# Nanobody mutants against a Flavobacterium GIN domain protein

The target is a putative auto-transporter adhesin head GIN domain-containing protein from Flavobacterium.

Target sequence: MKTMLFMAVLAFTGVSASAQNEETRNVKNFTNIEVQNGIEVIFTHSDTELVSVTSSEKDNLNYVVTKCKGKVLKVYINEEAENATSKVSEKIIVYISDNNTSAITASSGAVVKVSNQINVPQLTVILKTGATFSGKINTTEKCTIKAYSGSGFKGSIITGKLKTDITEGAYVQLNGHAEKASVFCSGGTLAADKFNCDNVEIWARRMSAIAINVEDSIKIDTDKTSAVTYFGHPDEIYFGDDTFALRKN

Starting nanobody, numbered sequentially along the chain: QVQLVESGGGVVQAGGSLRLSCAASGSGFRINNMAWYRQAPGNVRRLVAAINARGDRTNYEDSVRGRFTISRDNAENTVSLQMNSLKPEDTAIYYCNVYSSPGPTFRERQSWGQGTQVTVSS

Predicted structure:
């Protein structure tokens, strides 16, 4: 069991930092991570399987639940710990490393950061209720990004197939590449002008704004309130009825 | 095949006006989005203004907003660009661009006009 203590350099730099308390959790063999309650997860793609909780406040380690139910690692704050006199006020960071996670769900203001690059055949990221995800993803087959309710995704994705749903004020910013992409956007934003797709299909509704780069083919269907800007010189272009699409250099 | 004929270019003093016109001809196609692009010497062709198939949505490059007006006549399959308050930096070859297809499930094709020169002297 490895103990990880985060310690800022206090004696030489003049930087004031609280000592970090750390607890390794005995959880293994998960393929899905669910995090909520404003917890920050730092994920590392690694052959070493590790889950540890850190905070500058030792009592916070007791409030953080890390529990597997089946293949799902759940990371959340114990409800009883949220009484009026003991609210969690210090930042909680959960370090998770493995090489077998294929699904990550974040909600309720949770933050997920990938410290390196996720390399798996398929990955699904689901973001709800103001949660955020950032990092680099390389999937050989498929990557699915679903962002809802004011959530945010920012990342580099290389994949065979991208599927993304962006709704309810969510924001997705991408760079990288996909052979094929399917985009549904309703009341949201896709900033992917540096994301190159060979073939893309786009459905945009309810004041959505989309920017994407395309090599070969693009299909666009917008309502009267949404707009798509595309870059590149695709040979095959398909527009739905009443679609408004802009090609820019 | 849709064929495009631009007209209305020429030489004008700064502060003057020109109206460009582009007529699309052909059979068996609907005309979709229409646009004007321009290309100044040594530069790439850039979007100036675009208008959707119904004619009720437009987009303009920032440098021409408020000075240029794109419009279309669907009975004549004609797109026009009214250019007011012209500046020397508006000097370019202006190209008409249209998307067309036999119907909404068919491949859209882009067609380009041969270009019309606009020269604005100071």
């Amino acid at each position: 069991m490895k103990t990880m203590l985060f310690m800022a350099v206090l004696a030489f730099t003049g930087v004031s930092a609280s000592a970090q308390n750390e607890e390794t959790r005995n959880v293994k063999n998960f393929t899905n991570i669910e995090v909520q309650n404003g917890i920050e997860v730092i994920f590392t793609h690694s052959d070493t399987e590790l889950v540890s909780v850190t905070s500058s406040e030792k009592d916070n380690l007791n409030y953080v639940v890390t529990k597997c139910k089946g293949k799902v690692l759940k990371v959340y704050i114990n409800e009883e710990a949220e009484n009026a006199t003991s609210k969690v006020s210090e930042k909680i960071i959960v370090y998770i490393s493995d090489n077998n996670t294929s699904a990550i769900t974040a909600s309720s203001g949770a933050v997920v950061k990938v410290s390196n690059q996720i390399n798996v055949p398929q990955l699904t990221v689901i973001l709800k209720t103001g949660a955020t995800f950032s990092g680099k993803i390389n999937t050989t087959e498929k990557c699915t990004i679903k962002a809802y309710s004011g959530s945010g995704f920012k990342g580099s994705i290389i994949t065979g197939k991208l599927k993304t749903d962006i709704t309810e004020g969510a924001y997705v910013q991408l760079n990288g590449h996909a052979e094929k992409a399917s985009v549904f956007c309703s009341g949201g934003t896709l900033a992917a002008d540096k994301f190159n797709c060979d073939n893309v299909e786009i459905w945009a509704r309810r004041m959505s704004a989309i920017a994407i780069n395309v090599e070969d083919s693009i299909k666009i269907d917008t309502d009267k309130t949404s707009a798509v800007t595309y870059f590149g010189h695709p040979d095959e272009i398909y527009f739905g009825d009443d679609t408004f699409a802009l090609r820019k250099n | 095949q849709v064929q495009l004929v631009e007209s209305g270019g020429g030489v004008v003093q700064a502060g003057g006006s020109l109206r460009l016109s582009c007529a699309a001809s052909g059979s068996g196609f609907r005309i979709n989005n229409m646009a004007w692009y321009r290309q100044a010497p040594g530069n790439v062709r850039r979007l100036v203004a675009a208008i959707n198939a119904r004619g009720d949505r437009t987009n303009y490059e920032d440098s021409v907003r408020g000075r240029f007006t794109i419009s279309r006549d669907n009975a004549e399959n004609t797109v026009s660009l009214q250019m007011n308050s012209l500046k020397p930096e508006d000097t370019a070859i202006y190209y008409c661009n249209v998307y067309s297809s036999p119907g909404p499930t068919f491949r859209e094709r882009q067609s380009w006009g041969q270009g019309t020169q606009v020269t604005v002297s100071s």

All structures and binding outcomes here are computed, and none has been measured.

## T58F/Y99V/E108D

All told, the T58F/Y99V/E108D mutant is predicted to bind more weakly than the starting design. In that design, CDR3 residue Tyr99 hydrogen-bonds to the target's Tyr230 and rests against Ile237 and Phe239. The binder's Glu108 touches the same hydrophobic pair and forms a backbone hydrogen bond with Ile237, while Thr58 in CDR2 only grazes the target's Phe244. The mutant has no reliable pose. Valine lacks tyrosine's reach and hydroxyl, but the blame cannot be assigned to one change.

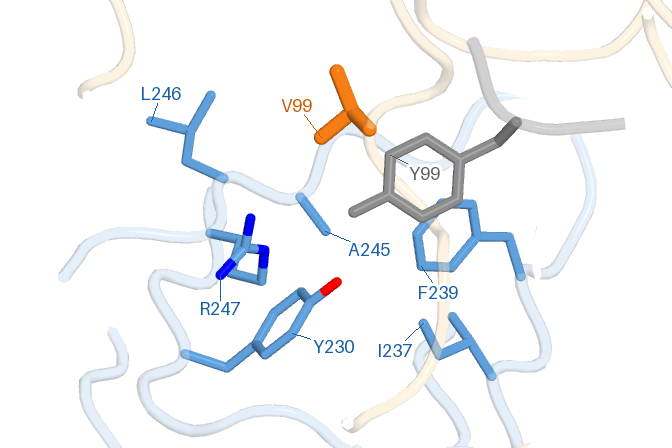
Y99V laid onto the earlier pose near target Tyr230, Ile237 and Phe239, with the old side chain gray, the new one orange and target residues blue. Throughout, dashed lines are the polar contacts of just the one model drawn; only those that persist from model to model count as bonds in the text.

## Y99G/P104T

Adding Y99G/P104T to the starting binder should make binding weaker. Glycine removes the side chain that reaches target Tyr230, Ile237 and Phe239, and threonine replaces a CDR3 proline lying against target Asp241. The model cannot place this mutant with confidence. Lost contacts and a floppier loop are both plausible causes.

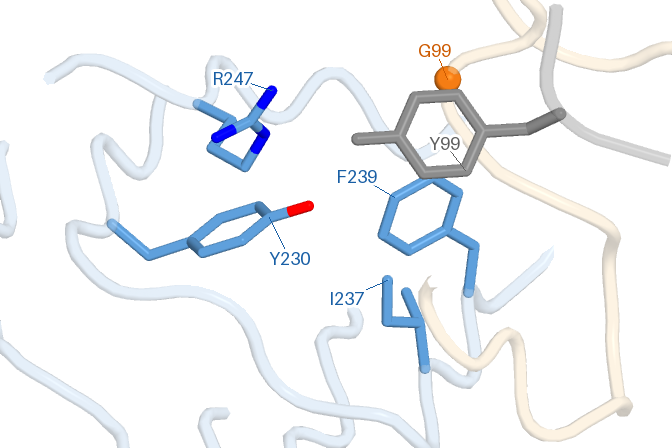
Y99G laid onto the earlier pose, with target Tyr230, Ile237 and Phe239.

## N33L/S101V/E108F

Upon the N33L/S101V/E108F changes, the complex is predicted to form less readily. Asn33 in CDR1 sits against target Phe244 and hydrogen-bonds to the backbone of Ala245, which leucine's side chain cannot do. The binder's Ser101 has no lasting contact, and phenylalanine puts a bulky ring at 108. No dependable pose emerges, so the three effects remain entangled.

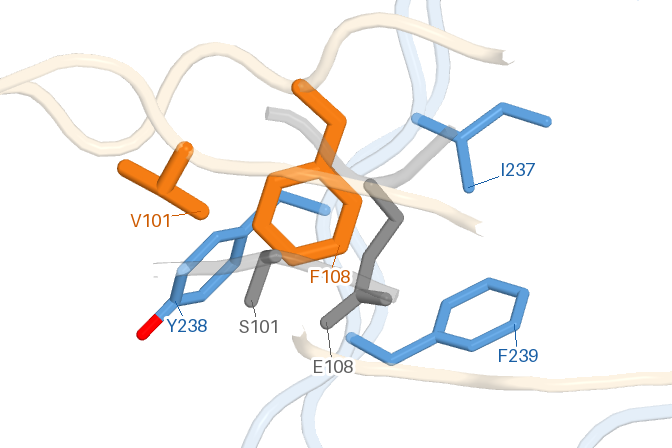
E108F and S101V, with target Ile237, Tyr238 and Phe239.

## E108L

E108L alone renders the binder less potent in the prediction, and the starting design remains the running best. Leucine might seem suited to target Ile237 and Phe239, yet the mutant finds no settled pose. The backbone bond to Ile237 needs no particular side chain, so perhaps leucine's branched, nonpolar end fits this site poorly.

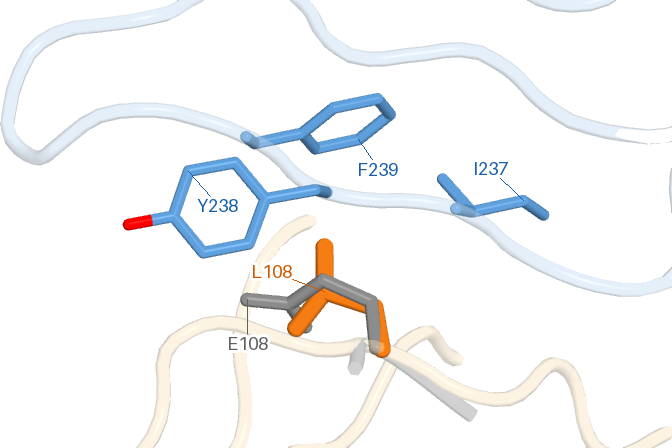
E108L, with target Ile237, Tyr238 and Phe239.

## N33I/T105D/F106W

With N33I/T105D/F106W in place, predicted binding is far stronger than for the running best. Ile33 gives up asparagine's hydrogen bond but nestles against target Phe239, Phe244 and Ala245, a hydrophobic patch that suits its side chain. In CDR3, Asp105 only brushes target Tyr238, as threonine did, and Trp106 lightly touches Ile237 and Tyr238. The contacts point to Ile33, although no mutant isolates it. All three changes are carried forward.

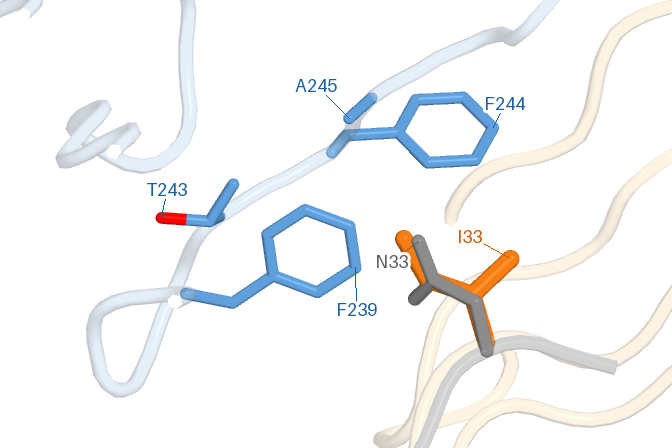
N33I, with target Phe239, Phe244 and Ala245.

## R57K

The R57K mutant is expected to bind far more weakly than the new running best. Arg57 in CDR2 hydrogen-bonds to the backbone of target Lys224 and Ser226 and lies against Lys224 and Phe244. Lysine keeps the charge, but the mutant cannot be docked convincingly. This suggests that the site needs arginine's broad, flat guanidinium group, which can donate hydrogen bonds in several directions.

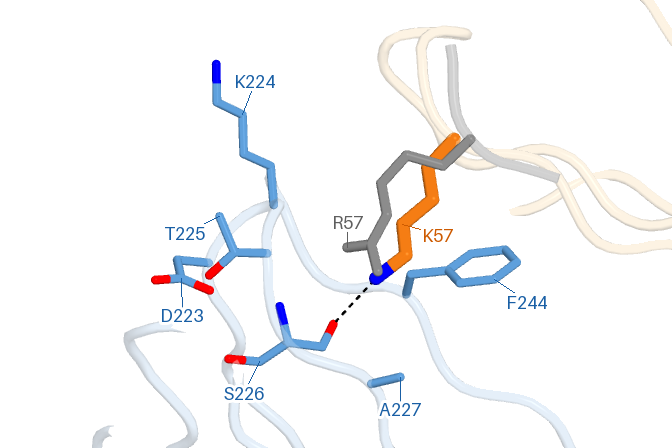
R57K, with target Lys224, Ser226 and Phe244.

## R54S/R57S/Q110R

Adding R54S/R57S/Q110R should make binding much weaker. In the running best, CDR2 residue Arg54 forms a salt bridge with target Asp242 while sitting near the like-charged Lys224, and Gln110 in CDR3 touches target Ile237. The mutant's pose is uncertain. Serine at 54 would remove both attraction and repulsion, and at 57 it is probably too short to reach the target backbone. Given R57K, losing Arg57 may be explanation enough.

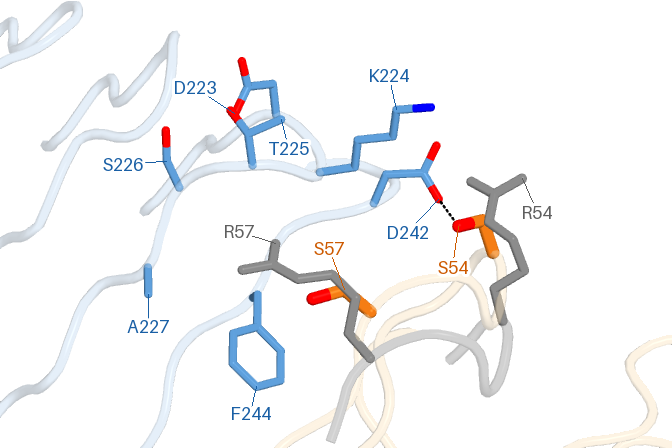
R57S and R54S, with target Lys224, Ser226, Asp242 and Phe244.

## Y99M/E108Q/Q110A

With Y99M/E108Q/Q110A, the modelled complex forms far less readily. All three original side chains touch target Ile237, and no trustworthy pose survives their replacement. Methionine is hydrophobic but cannot reproduce tyrosine's hydrogen bond to target Tyr230. Neutralizing position 108 and trimming 110 may also contribute.

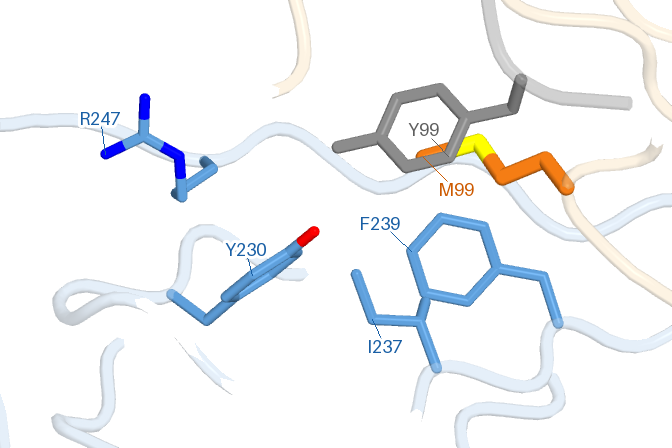
Y99M, with target Tyr230, Ile237 and Phe239.

## I33V/R54Q

I33V/R54Q renders the binder much less potent by prediction, with no reliable pose. Valine offers one carbon fewer to target Phe239, Phe244 and Ala245, and glutamine cannot form a salt bridge with Asp242. Either loss could matter, despite the conservative look of I33V.

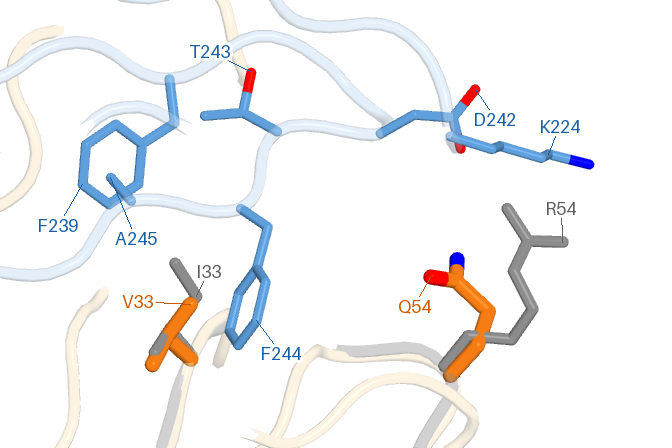
I33V and R54Q laid onto the earlier pose, with target Phe239, Asp242, Phe244 and Ala245.

## T58R/R107W/E108D

With T58R/R107W/E108D in place, computed binding is far weaker than for the running best. Arg107 in CDR3 lies along target Tyr238, and Glu108 spans Ile237, Tyr238 and Phe239. A bulkier residue followed by a shorter one may disturb the fit against this target strand, while the binder's position 58 was only marginally in contact. Without a credible pose, this remains conjecture.

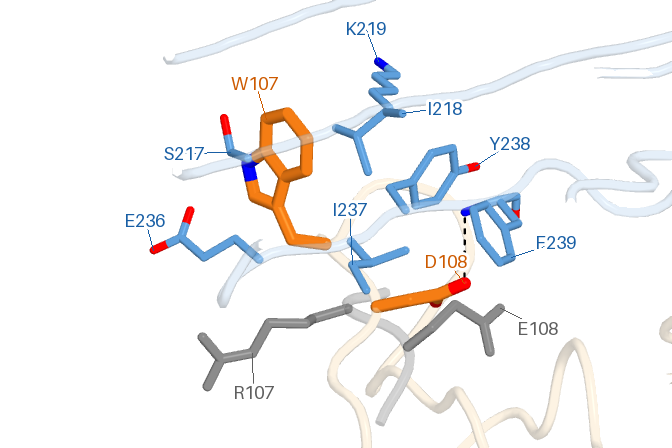
R107W and E108D, with target Glu236, Ile237, Tyr238 and Phe239.

## E108K

All told, the E108K mutant is predicted to bind more strongly, and it becomes the running best. Lys108 keeps the backbone pairing with target Ile237, stays against Phe239 and adds a hydrogen bond to the Phe239 backbone. Elsewhere, framework Leu47 shifts from target Leu246 to Lys248, and the binder's Arg57 no longer leans on Lys224.

Lysine combines a slender hydrocarbon chain with a tip that donates hydrogen bonds, which may explain why it fares differently from leucine, tried on the starting design. Its charge may also suit a target stretch rich in acidic residues, though it forms no salt bridge.

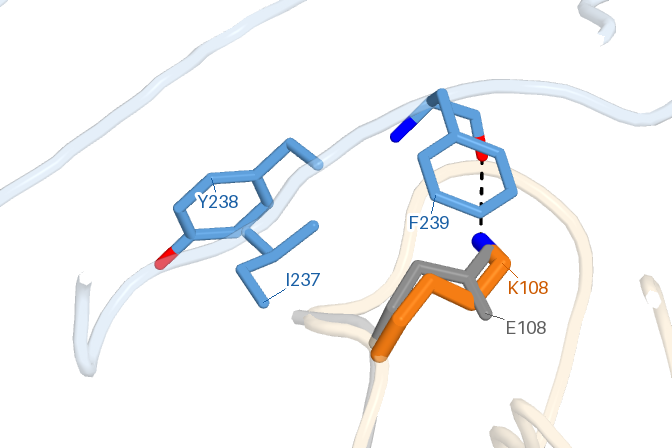
E108K, with target Ile237, Tyr238 and Phe239.

## N59Y/D105T

Adding N59Y/D105T should make binding tighter, and both changes are kept. Tyr59 in CDR2 retains asparagine's contacts with target Phe244 and Leu246 and extends to Lys248, where it also makes a hydrogen bond. A ring tipped with a hydroxyl suits this mixed surface. Position 105 returns to its original threonine and has no steady contact.

The binder's Trp106 now settles against target Asp221 and Tyr238, and Leu47 regains Leu246, while Gln110 loses a hydrogen bond to target Arg247. The gain could therefore come from Tyr59, a resettled CDR3, or both.

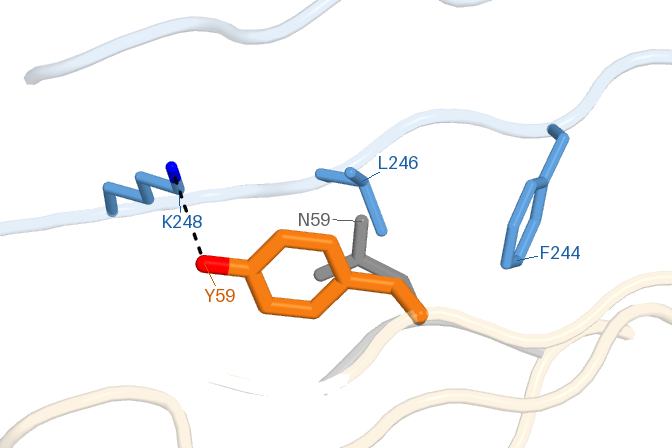
N59Y, with target Phe244, Leu246 and Lys248.

## N32Y/W106F/R107G

Upon the N32Y/W106F/R107G changes, the complex is expected to form much less readily. In the running best, Trp106 covers target Lys219, Asp221, Tyr238, Phe239 and Gly240 and pairs its backbone with Phe239. Phe106 merely skims Tyr238. Gly107 forfeits arginine's salt bridge with target Glu236 and most of its contact with Tyr238, and framework Arg45 loses a backbone hydrogen bond to target Asn249. Tyr32 in CDR1 makes firmer contact with target Phe239, apparently too little to compensate.

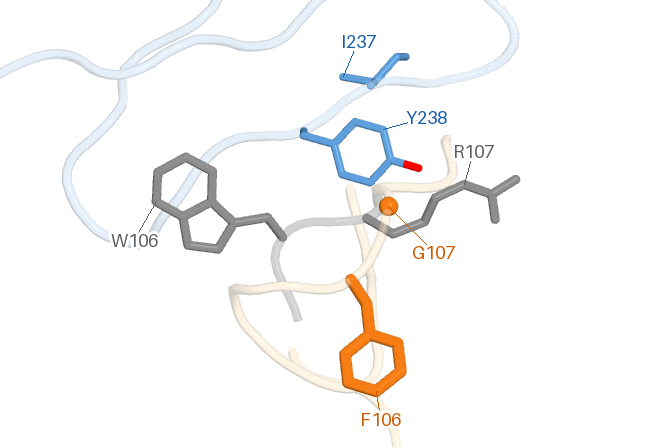
W106F and R107G, with the old binder laid onto the new pose beside target Ile237 and Tyr238.

## Y99W/W106F

Y99W/W106F renders the binder far less potent in the model. Trp99 still rests on target Ile237 and Phe239 but lacks the hydrogen bond to Tyr230. Phe106 again loses tryptophan's broad footprint and backbone pairing, and the binder's Arg107 touches target Glu236 without a salt bridge. Swapping one aromatic residue for another preserves only part of the interface, though the cost of each swap is unknown.

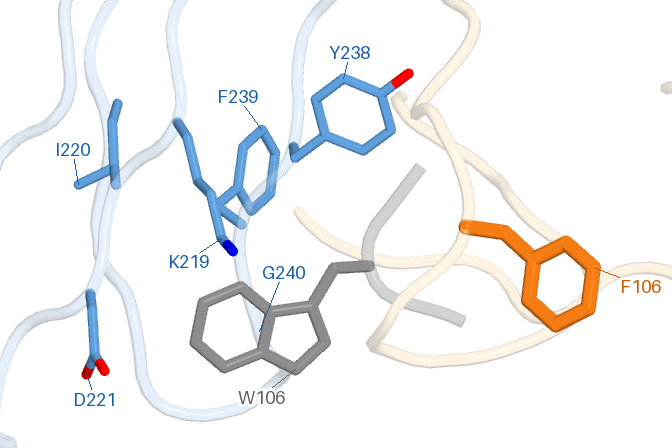
W106F, with target Lys219, Asp221, Tyr238, Phe239 and Gly240.

## R30H/N52L/W106T

With R30H/N52L/W106T in place, predicted binding is weaker than for the running best. His30 in CDR1 loses arginine's salt bridge with target Asp241, Leu52 in CDR2 touches Phe244 as asparagine did, and Thr106 only grazes Tyr238 and Phe239.

The binder's Asn32 and Arg54 pick up contacts with Asp241, and Arg54 escapes the like charge of target Lys224. A framework backbone bond from Arg45 to target Asn249 gives way to one from Leu47 to Lys248. These adjustments may explain why the drop is milder than in the W106F mutants.

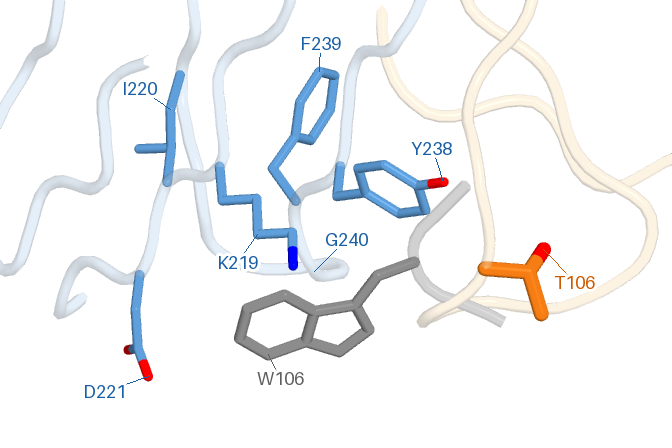
W106T, with target Lys219, Asp221, Tyr238, Phe239 and Gly240.

## Y99H

The Y99H mutant is predicted to bind far more weakly, and its pose is unresolved. This change isolates position 99. Histidine is aromatic and can hydrogen-bond, but it is shorter and more polar than tyrosine. It probably cannot both cover target Ile237 and Phe239 and reach Tyr230, a double role that none of the other replacements is seen to fill.

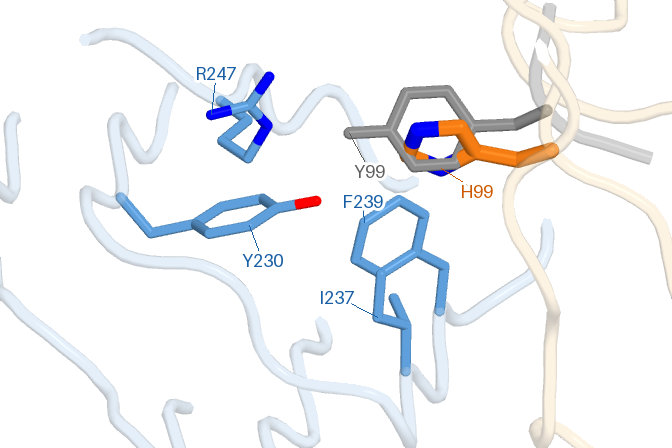
Y99H, with target Tyr230, Ile237 and Phe239.

## I33E/R57K/W106Y

Adding I33E/R57K/W106Y should make binding much weaker. Glutamate brings a charge to the hydrophobic patch at target Phe239, Phe244 and Ala245. Lysine repeats a change that was costly alone, and tyrosine offers a smaller ring than Trp106. With no dependable pose, their shares cannot be separated.

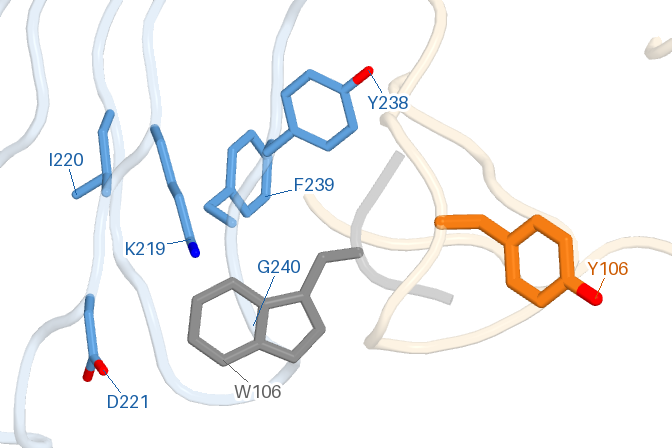
W106Y laid onto the earlier pose, with target Lys219, Asp221, Tyr238, Phe239 and Gly240.

## The best design and what the target favors

The best design overall is the N59Y/D105T mutant, which differs from the start by N33I/N59Y/F106W/E108K. It is predicted to bind far more strongly than the starting nanobody, with a confidently modelled interface.

Final sequence: QVQLVESGGGVVQAGGSLRLSCAASGSGFRINIMAWYRQAPGNVRRLVAAINARGDRTYYEDSVRGRFTISRDNAENTVSLQMNSLKPEDTAIYYCNVYSSPGPTWRKRQSWGQGTQVTVSS

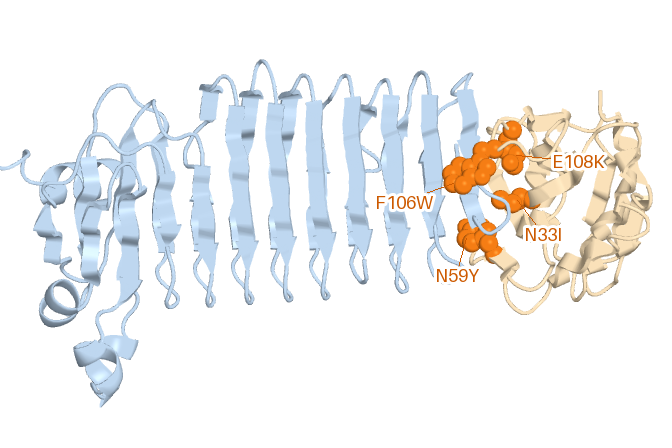
The whole final complex, with the target pale blue, the binder pale orange and side chains that differ from the start as orange spheres.

The predictions favor a binder that covers the target's Ile237, Phe239, Phe244 and Leu246 while making well-placed hydrogen bonds around them. Single changes give the clearest evidence: tyrosine at binder position 99 to reach Tyr230, arginine at 57 for the backbone of Lys224 and Ser226, and lysine at 108 along Ile237 and Phe239.

Combined changes support a hydrophobic isoleucine at 33, a tyrosine at 59 reaching target Lys248, and tryptophan's large ring at 106. The binder's Arg30 and Arg107 supply salt bridges to target Asp241 and Glu236, though neither is tested alone.

The predictions argue against lookalike replacements for Tyr99 and Arg57 and against leucine at 108. Less directly, they also disfavor smaller residues at 106 and a shorter or charged side chain at 33.